Q: How does a small helical protein hold a surface where greasy leucines lie among histidines and charged side chains of both signs? An oily patch rewards burying oily groups, yet every polar group covered there loses water and needs a new partner. The case here is a winged helix DNA-binding protein from Kineosporiaceae, and the binder is a 73-residue minibinder.
Target sequence: MSGRTAAEDDVGTAPELDTVIHAPARLRLVAALAALEPGDSIAFPRLQKLQDLTAGNLGAHLRKLEDAGYVAVEKTHRGRTPTTYVALTPRGRQALVDHTAALRALLEPVVPRPAARPVEETP
Starting binder: SAELLQMIRDVAKLVVQMAWERIKGYSEEERRRERERLTDHITRRVREKFNNAISYEELKRIIEEFFDEFAAQ

Modelled complex:
């Protein structure tokens, strides 16, 4: 059996939560990247401005997302100046879908009732 | 722990943001009524998700603060 106790489970991470995406800033970043066409990328300075983050904060968030495989970070020499581009990976897109569904479930009623129609009658 | 509390706050903020997007276009009376219902509902659901590691009253206060924040925008 597992060596963990119930108290230690309470101190760890919440069940079923993605610890990389759970931070609101990282979720907003992933959502912004998901709004691009698949295969498209965005330059770091533009993403920084859109998210209203410092370069250090954006960089730290992107490193966490890249380490999880959720974003691809590439430096290119477009016009001789090195520019960092960021794109959402297919794994990152799926993680956003899963996290959004988990959050939405917290907003919706649990449906144990035989007659429940939560998608139509729940605001 | 401080890390767990921060995770709870992060989740609560996102769920409240989703809830606000649903009701922000309601009439003032409907929005007020639904905000009260959703505050209680979200408090209970998030507490369940985190094994009741935070009290109902403390989380409710946090959720009300987030609703206030989004309504002020």
């Amino acid at each position: 059996m597992s060596g963990r106790t119930a108290a230690e489970d309470d101190v760890g991470t919440a069940p079923e939560l993605d610890t990389v995406i759970h931070a609101p800033a990282r979720l907003r970043l992933v959502a912004a990247l998901a709004a691009l066409e698949p295969g498209d990328s965005i330059a770091f300075p533009r993403l920084q401005k859109l998210q209203d983050l410092t370069a250090g904060n954006l960089g730290a968030h992107l490193r966490k997302l890249e380490d999880a495989g959720y974003v691809a970070v590439e430096k290119t020499h477009r016009g001789r100046t090195p520019t960092t581009y960021v794109a959402l990976t297919p794994r990152g897109r799926q993680a956003l879908v899963d996290h959004t569904a988990a959050l939405r479930a917290l907003l919706e009623p649990v449906v144990p009732r035989p007659a429940a129609r939560p998608v139509e009658e729940t605001p | 722990s401080a890390e767990l509390l921060q995770m709870i706050r992060d989740v609560a903020k996102l769920v409240v943001q989703m809830a606000w997007e649903r009701i922000k276009g309601y009439s003032e009376e409907e929005r007020r009524r639904e905000r009260e219902r959703l505050t209680d509902h979200i408090t209970r659901r998030v507490r369940e998700k985190f094994n009741n590691a935070i009290s109902y009253e403390e989380l409710k206060r946090i959720i009300e603060e987030f609703f206030d924040e989004f309504a002020a925008q």
What does the starting interface look like?

A: Every structure and every outcome here is computed, not measured, so real binding remains unknown. In the model, two binder helices cover the site. Helix 1 runs along the target's His22, Leu27, Leu103 and Leu107; helix 2 lies over Leu17, Leu106 and Leu107 and reaches the chain near Ala105.

Q: The first step puts serine in place of Arg37 and glutamine in place of Phe50, both on helix 2. Arg37 has no steady target contact, while Phe50 packs against the target's Ala14 and Leu17. What happens?

A: The modelled interface deteriorates, so the starting design stays the best design so far. The model gives no reliable placement for the new side chains. Glutamine is more polar than phenylalanine and probably suits Leu17 less well, though the two changes aren't separated.

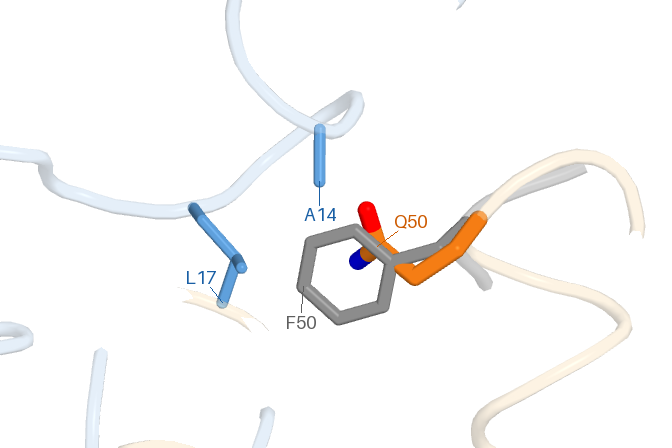
Glutamine in place of the binder's Phe50, laid onto the earlier pose, with the old side chain gray, the new one orange, and the target's Ala14 and Leu17 blue. Each close-up shows one of several predicted models, with close polar atoms joined by dashes; the text follows the consensus of the predictions, so the two can differ.

Q: Now phenylalanine in place of Asp10, histidine in place of Leu38 and leucine in place of Arg45. Asp10 sits on helix 1 against the target's His22, Ala23 and Pro24. On helix 2, Leu38 only grazes Leu107, while Arg45 hydrogen-bonds to the backbone of Ala105 and lies against Leu106 and Val110.

A: This variant scores below the best design so far and is set aside. Its pose is too uncertain to read new contacts. One likely factor is that leucine's side chain cannot form the hydrogen bond that Arg45 makes, but the blame can't be divided among three changes.

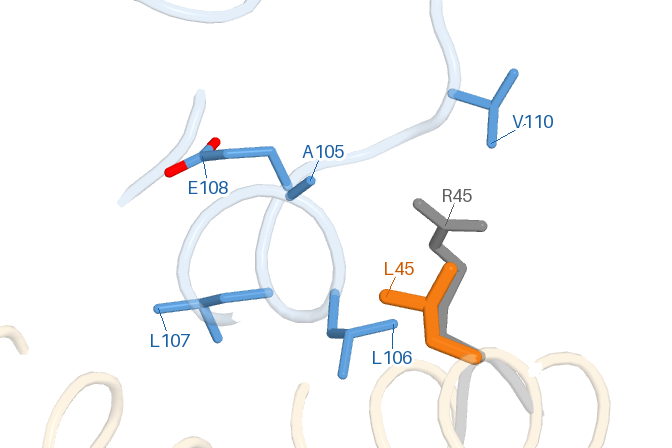
Leucine in place of the binder's Arg45, laid onto the earlier pose, near the target's Ala105, Leu106, Leu107, Glu108 and Val110.

Q: What about glutamate in place of Leu4, on helix 1, with phenylalanine in place of Arg37, on helix 2? Neither old residue holds a steady contact with the target.

A: The score is practically level, and the best design so far is unchanged. Although both changes alter the chemistry drastically, no dependable new contacts emerge. The contacts don't explain the result further.

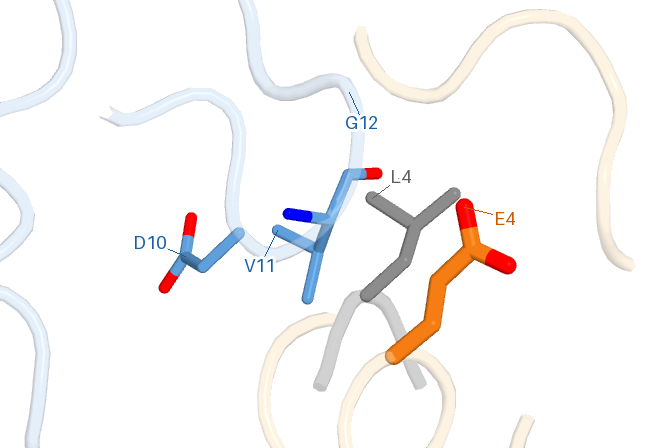
Glutamate in place of the binder's Leu4, with the target's Asp10, Val11 and Gly12.

Q: The next step places glutamine at Leu14 and arginine at Glu36. Leu14, on helix 1, packs against the target's Leu27 and Leu103; Glu36, on helix 2, has no steady contact.

A: The modelled interface improves greatly, and both changes are carried forward. Gln14 still lies against Leu27 and Leu103, and now hydrogen-bonds to His99 and to the backbone of His22. Arg36 touches nothing steadily. The pose also shifts, and the binder's Asp10 gains a hydrogen bond to His22. Glutamine probably helps by meeting polar groups that leucine cannot, but the pair is untested separately here.

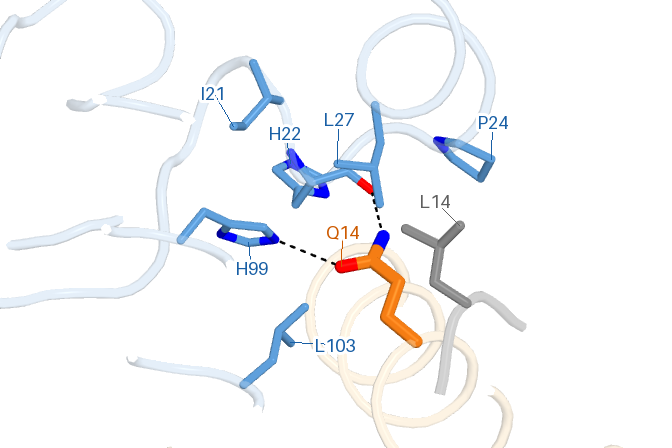
Glutamine in place of the binder's Leu14, with the target's Ile21, His22, Pro24, Leu27, His99 and Leu103.

Q: From that design, take tyrosine in place of Asp10 and asparagine in place of Gln14. Asp10 hydrogen-bonds to the target's His22 and packs on it and Pro24; Gln14 has the contacts just described. Does a shorter amide serve as well?

A: Not in this company: the pair scores far below the best design so far, which stands. No trustworthy placement emerges for either residue. Tyrosine removes a negative charge beside His22, and asparagine is shorter than glutamine; either could contribute.

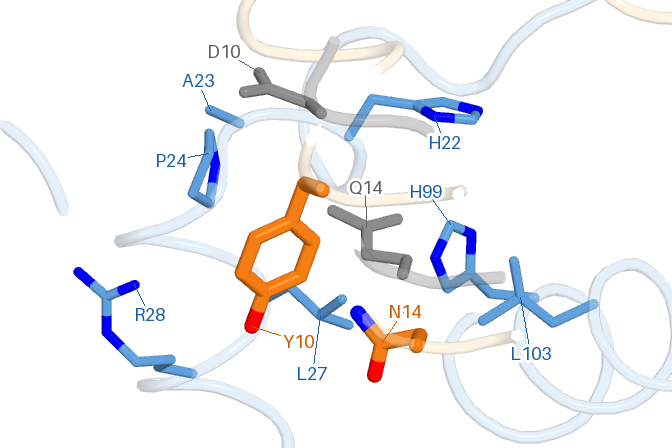
Tyrosine in place of the binder's Asp10 and asparagine in place of Gln14, with the target's His22, Ala23, Pro24, Leu27, Arg28, His99 and Leu103.

Q: Then leucine in place of both Arg22 and Lys49, plus glutamate in place of Asn51. Arg22, on helix 1, packs on the target's Leu107 and forms a salt bridge with Glu108, though Arg104's like charge is close. Lys49, on helix 2, lies on Leu17 and Leu106. Asn51, in a loop, has no steady contact.

A: The modelled interface deteriorates severely, and the changes are dropped. The new contacts can't be read with confidence. Losing Arg22's positive charge opposite Glu108 is a plausible cost, but it isn't isolated.

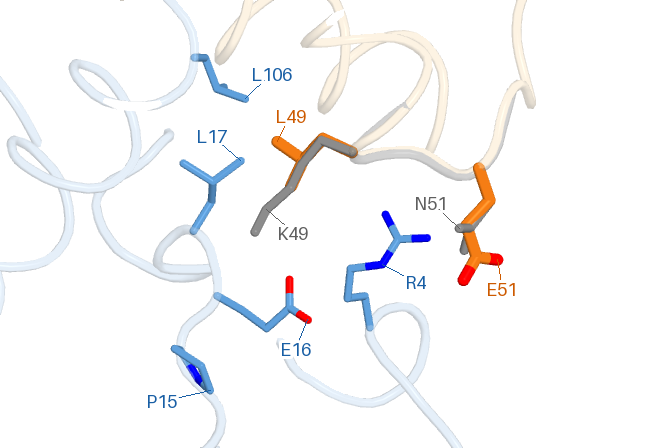
Leucine in place of the binder's Lys49 and glutamate in place of Asn51, laid onto the earlier pose, with the target's Arg4, Pro15, Glu16, Leu17 and Leu106.

Q: Consider methionine in place of Leu5, phenylalanine in place of Met7 and leucine in place of Tyr26. Met7, on helix 1, packs on the target's Leu17, Thr19 and His22. Leu5, on the same helix, and Tyr26, in a loop, lack steady contacts.

A: This version scores above the best design so far and replaces it, with all three changes kept. Phe7 touches the same three target residues as Met7, while Met5 and Leu26 still touch none steadily. The contact list therefore doesn't show where the gain comes from.

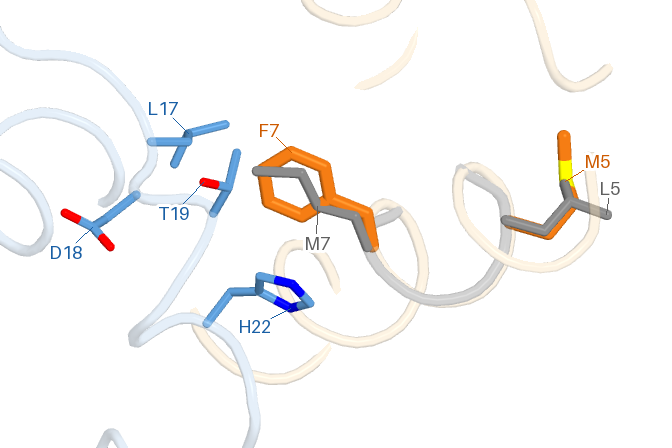
Phenylalanine in place of the binder's Met7 and methionine in place of Leu5, with the target's Leu17, Asp18, Thr19 and His22.

Q: What do arginine in place of Lys13, on helix 1, and alanine in place of Ser55, in a loop, do? Neither old residue has a steady target contact.

A: Almost nothing: the score is about equal, and the best design so far stays. The new residues have no steady contacts either, which fits the flat result.

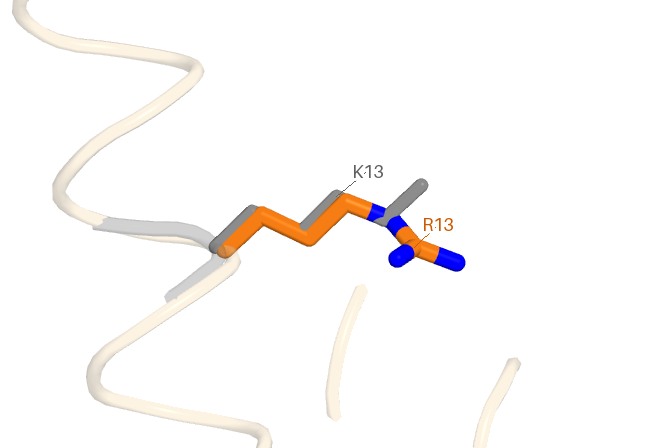
Arginine in place of the binder's Lys13, with no target residue close enough to be drawn.

Q: Serine in place of Gln14 and glycine in place of Ala19 both trim helix 1. Gln14 bonds to His99 and the backbone of His22 and packs on Leu27 and Leu103; Ala19 packs on Leu107.

A: The modelled interface deteriorates badly, and neither change is kept. Ser14 retains only Leu103, and Gly19 hardly meets Leu107. Serine is probably too short to replace glutamine's contacts, though the glycine may contribute as well.

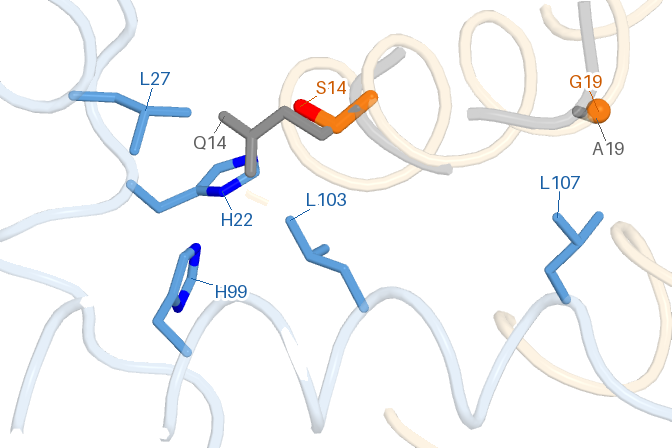
Serine in place of the binder's Gln14 and glycine in place of Ala19, with the target's His22, Leu27, His99, Leu103 and Leu107.

Q: Suppose the interface becomes greasier: isoleucine in place of Val15, phenylalanine in place of Ile42 and valine in place of Arg45. Val15, on helix 1, packs on the target's Leu103, Leu106 and Leu107. On helix 2, Ile42 packs on Leu107, and Arg45 keeps its bond to Ala105's backbone and its packing on Leu106 and Val110.

A: The result falls far below the best design so far, which remains in place. No firm new contacts can be assigned. Valine, like leucine earlier, lacks a side chain that can hydrogen-bond to Ala105, a likely part of the loss.

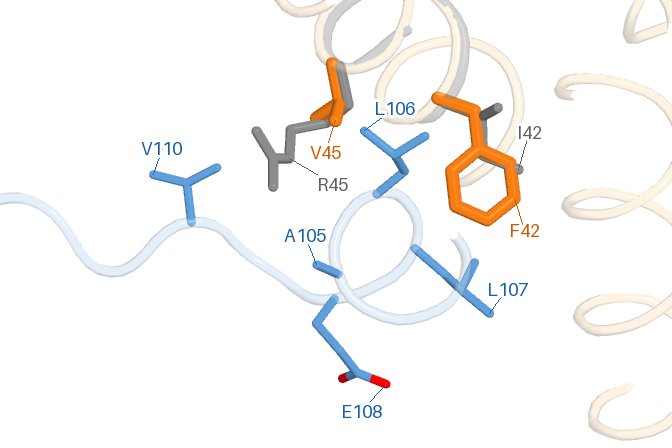
Valine in place of the binder's Arg45 and phenylalanine in place of Ile42, laid onto the earlier pose, with the target's Ala105, Leu106, Leu107, Glu108 and Val110.

Q: And bulk? This step has phenylalanine in place of Ala19 and tryptophan in place of both Ile42 and Arg45. Ala19 and Ile42 pack on Leu107; Arg45 has the same contacts as before.

A: The modelled interface again deteriorates heavily, and the step is rejected. The model finds no convincing arrangement for the three aromatics. They are much larger than alanine and isoleucine, so crowding near Leu107 is a reasonable suspicion, not a demonstrated cause.

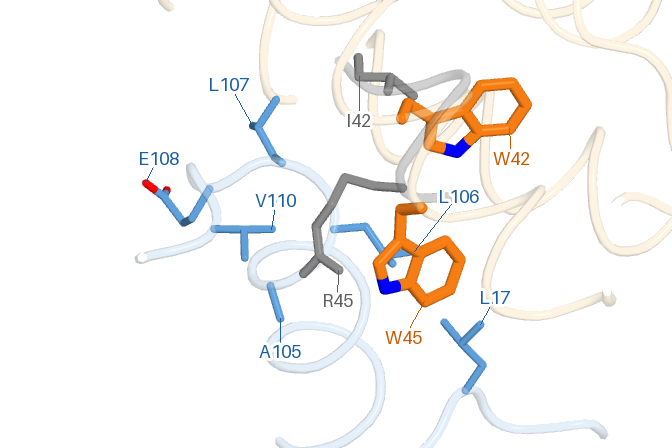
Tryptophan in place of the binder's Arg45 and Ile42, laid onto the earlier pose, with the target's Leu17, Ala105, Leu106, Leu107, Glu108 and Val110.

Q: Here tyrosine replaces Lys49, glutamine replaces Phe66 and arginine replaces Ala71. Lys49 forms a salt bridge with the target's Glu16 and packs on Leu17 and Leu106. The other two, on helix 3, have no steady target contact.

A: The variant scores far below the best design so far and goes no further. Tyr49 still packs on both leucines and even hydrogen-bonds to Leu17's backbone, but the salt bridge is gone. Losing the positive charge opposite Glu16 may matter, although the helix 3 changes could also play a part.

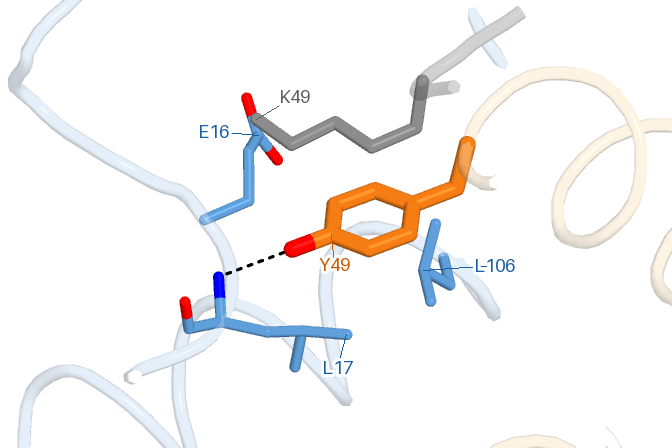
Tyrosine in place of the binder's Lys49, with the target's Glu16, Leu17 and Leu106.

Q: Three changes on helix 1 now: leucine in place of Phe7, glutamine in place of Met18 and methionine in place of Ala19. Phe7 packs on Leu17, Thr19 and His22, Met18 on Thr100 and Leu103, and Ala19 on Leu107.

A: The modelled interface worsens by a wide margin, so the previous design holds. The new placements are unclear. Glutamine is a more polar neighbor for Leu103 than methionine, which may hurt, but the step cannot single it out.

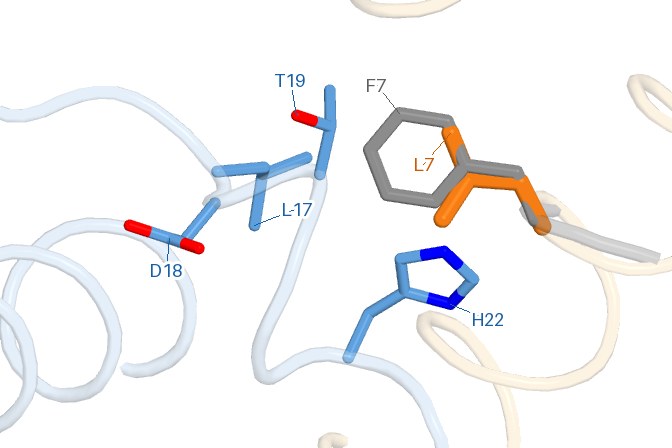
Leucine in place of the binder's Phe7, laid onto the earlier pose, with the target's Leu17, Asp18, Thr19 and His22.

Q: How about tyrosine in place of Gln14, glutamate in place of Arg22 and phenylalanine in place of Lys49? The old residues bond to His22 and His99, pair with Glu108, and pair with Glu16, respectively; all three also pack on target leucines.

A: It ranks far below the best design so far, and none of it is retained. No new contact is predicted reliably. Glutamate at 22 would bring like charge toward Glu108, a probable penalty among several possible ones.

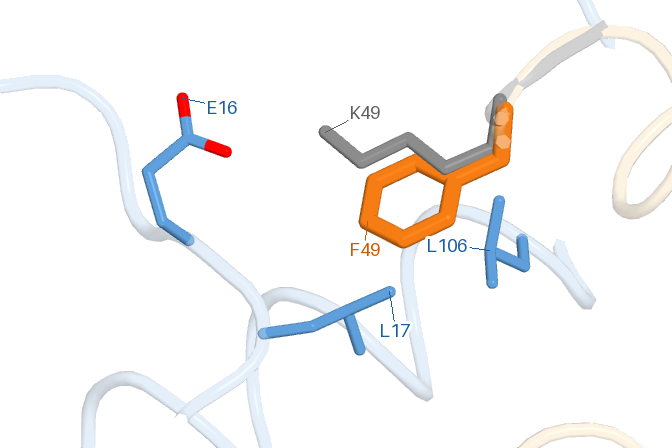
Phenylalanine in place of the binder's Lys49, laid onto the earlier pose, with the target's Glu16, Leu17 and Leu106.

Q: Glutamine in place of Phe7, alanine in place of Arg45 and leucine in place of Lys49 come together. Phe7 packs on Leu17, Thr19 and His22; Arg45 bonds to Ala105's backbone; Lys49 pairs with Glu16.

A: The modelled interface deteriorates greatly, leaving the best design so far as it was. The pose isn't clear enough to assign contacts. Alanine and leucine cannot replace the polar interactions of Arg45 and Lys49, which probably accounts for some of the damage.

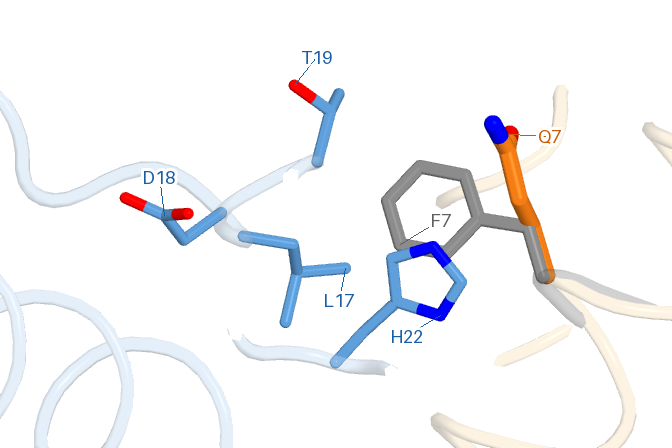
Glutamine in place of the binder's Phe7, laid onto the earlier pose, with the target's Leu17, Asp18, Thr19 and His22.

Q: What if methionine returns in place of Phe7, and glutamate in place of Arg36? Phe7 has its usual three contacts, and Arg36 has none that are steady.

A: The score barely moves, and the best design so far is kept. Met7 meets the same Leu17, Thr19 and His22, and Glu36 remains without steady contact. This suggests that either oily side chain serves at 7, and that the charge at 36 matters little, unless two effects cancel.

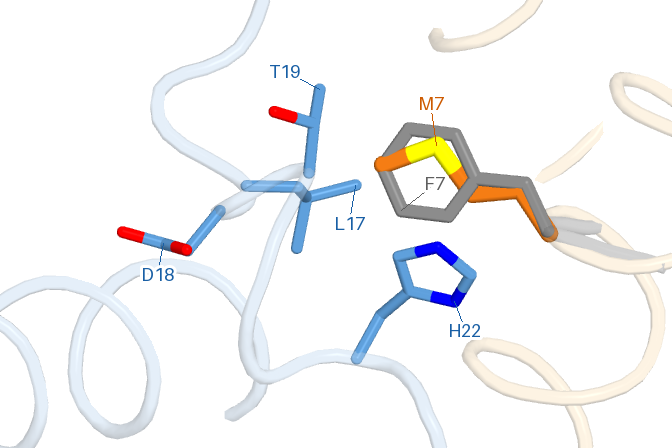
Methionine in place of the binder's Phe7, with the old binder laid onto the new pose and the target's Leu17, Asp18, Thr19 and His22 drawn.

Q: Take asparagine in place of Phe7, tyrosine in place of Gln14 and aspartate in place of Met18. The old residues contact Leu17, Thr19 and His22; His22, His99, Leu27 and Leu103; and Thr100 and Leu103.

A: The variant scores far below the best design so far and is discarded. Its side chains have no dependable placement. Aspartate puts a charge where Met18 met Leu103, a likely mismatch, but all three positions change at once.

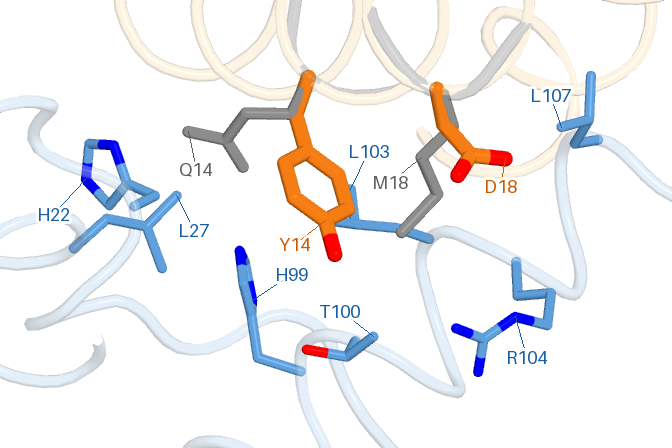
Tyrosine in place of the binder's Gln14 and aspartate in place of Met18, laid onto the earlier pose, with the target's His22, Leu27, His99, Thr100, Leu103, Arg104 and Leu107.

Q: Which design stands at the end?

A: The one that joins glutamine at 14 and arginine at 36 with methionine at 5, phenylalanine at 7 and leucine at 26. It scores far above the start, with a confidently predicted interface.
Final binder: SAELMQFIRDVAKQVVQMAWERIKGLSEEERRRERRRLTDHITRRVREKFNNAISYEELKRIIEEFFDEFAAQ

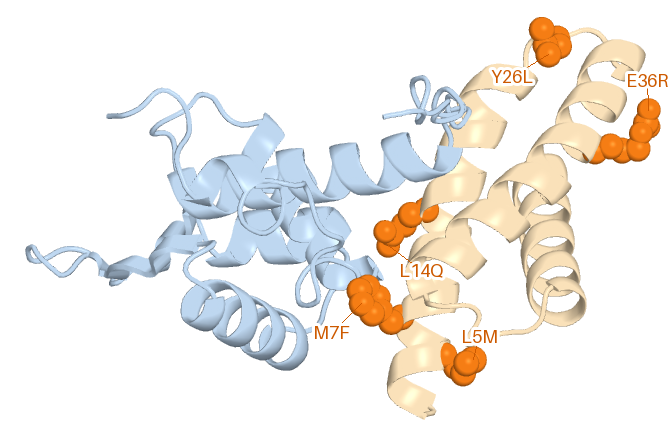
The whole final complex, with the target pale blue, the binder pale orange, and side chains that differ from the start shown as orange spheres.

Q: So what does this target want from a binder?

A: The predictions favor an oily face with polar contacts at chosen points. On helix 1, position 7 suits phenylalanine or methionine against Leu17, Thr19 and His22. Position 14 favors glutamine, which reaches His22 and His99 while packing on Leu27 and Leu103; asparagine, serine and tyrosine all appear in steps that fare much worse. Asp10 fits beside His22, Met18 beside Leu103, and small Ala19 beside Leu107. Arg22 offers a positive charge to Glu108.

On helix 2, Arg45 looks valuable for Ala105's backbone, since every step replacing it with an oily residue loses ground. Lys49 answers Glu16, and Ile42 and Phe50 add oily contact. His41 bonds to the backbone of Leu106, Leu107 and Glu108, but it is never varied, so its importance is untested.

The predictions advise against trading these polar anchors for grease, crowding Leu107, or placing polar or charged groups against the leucines without partners. Most of these lessons come from combined changes, so each is a lead to test singly, not a rule.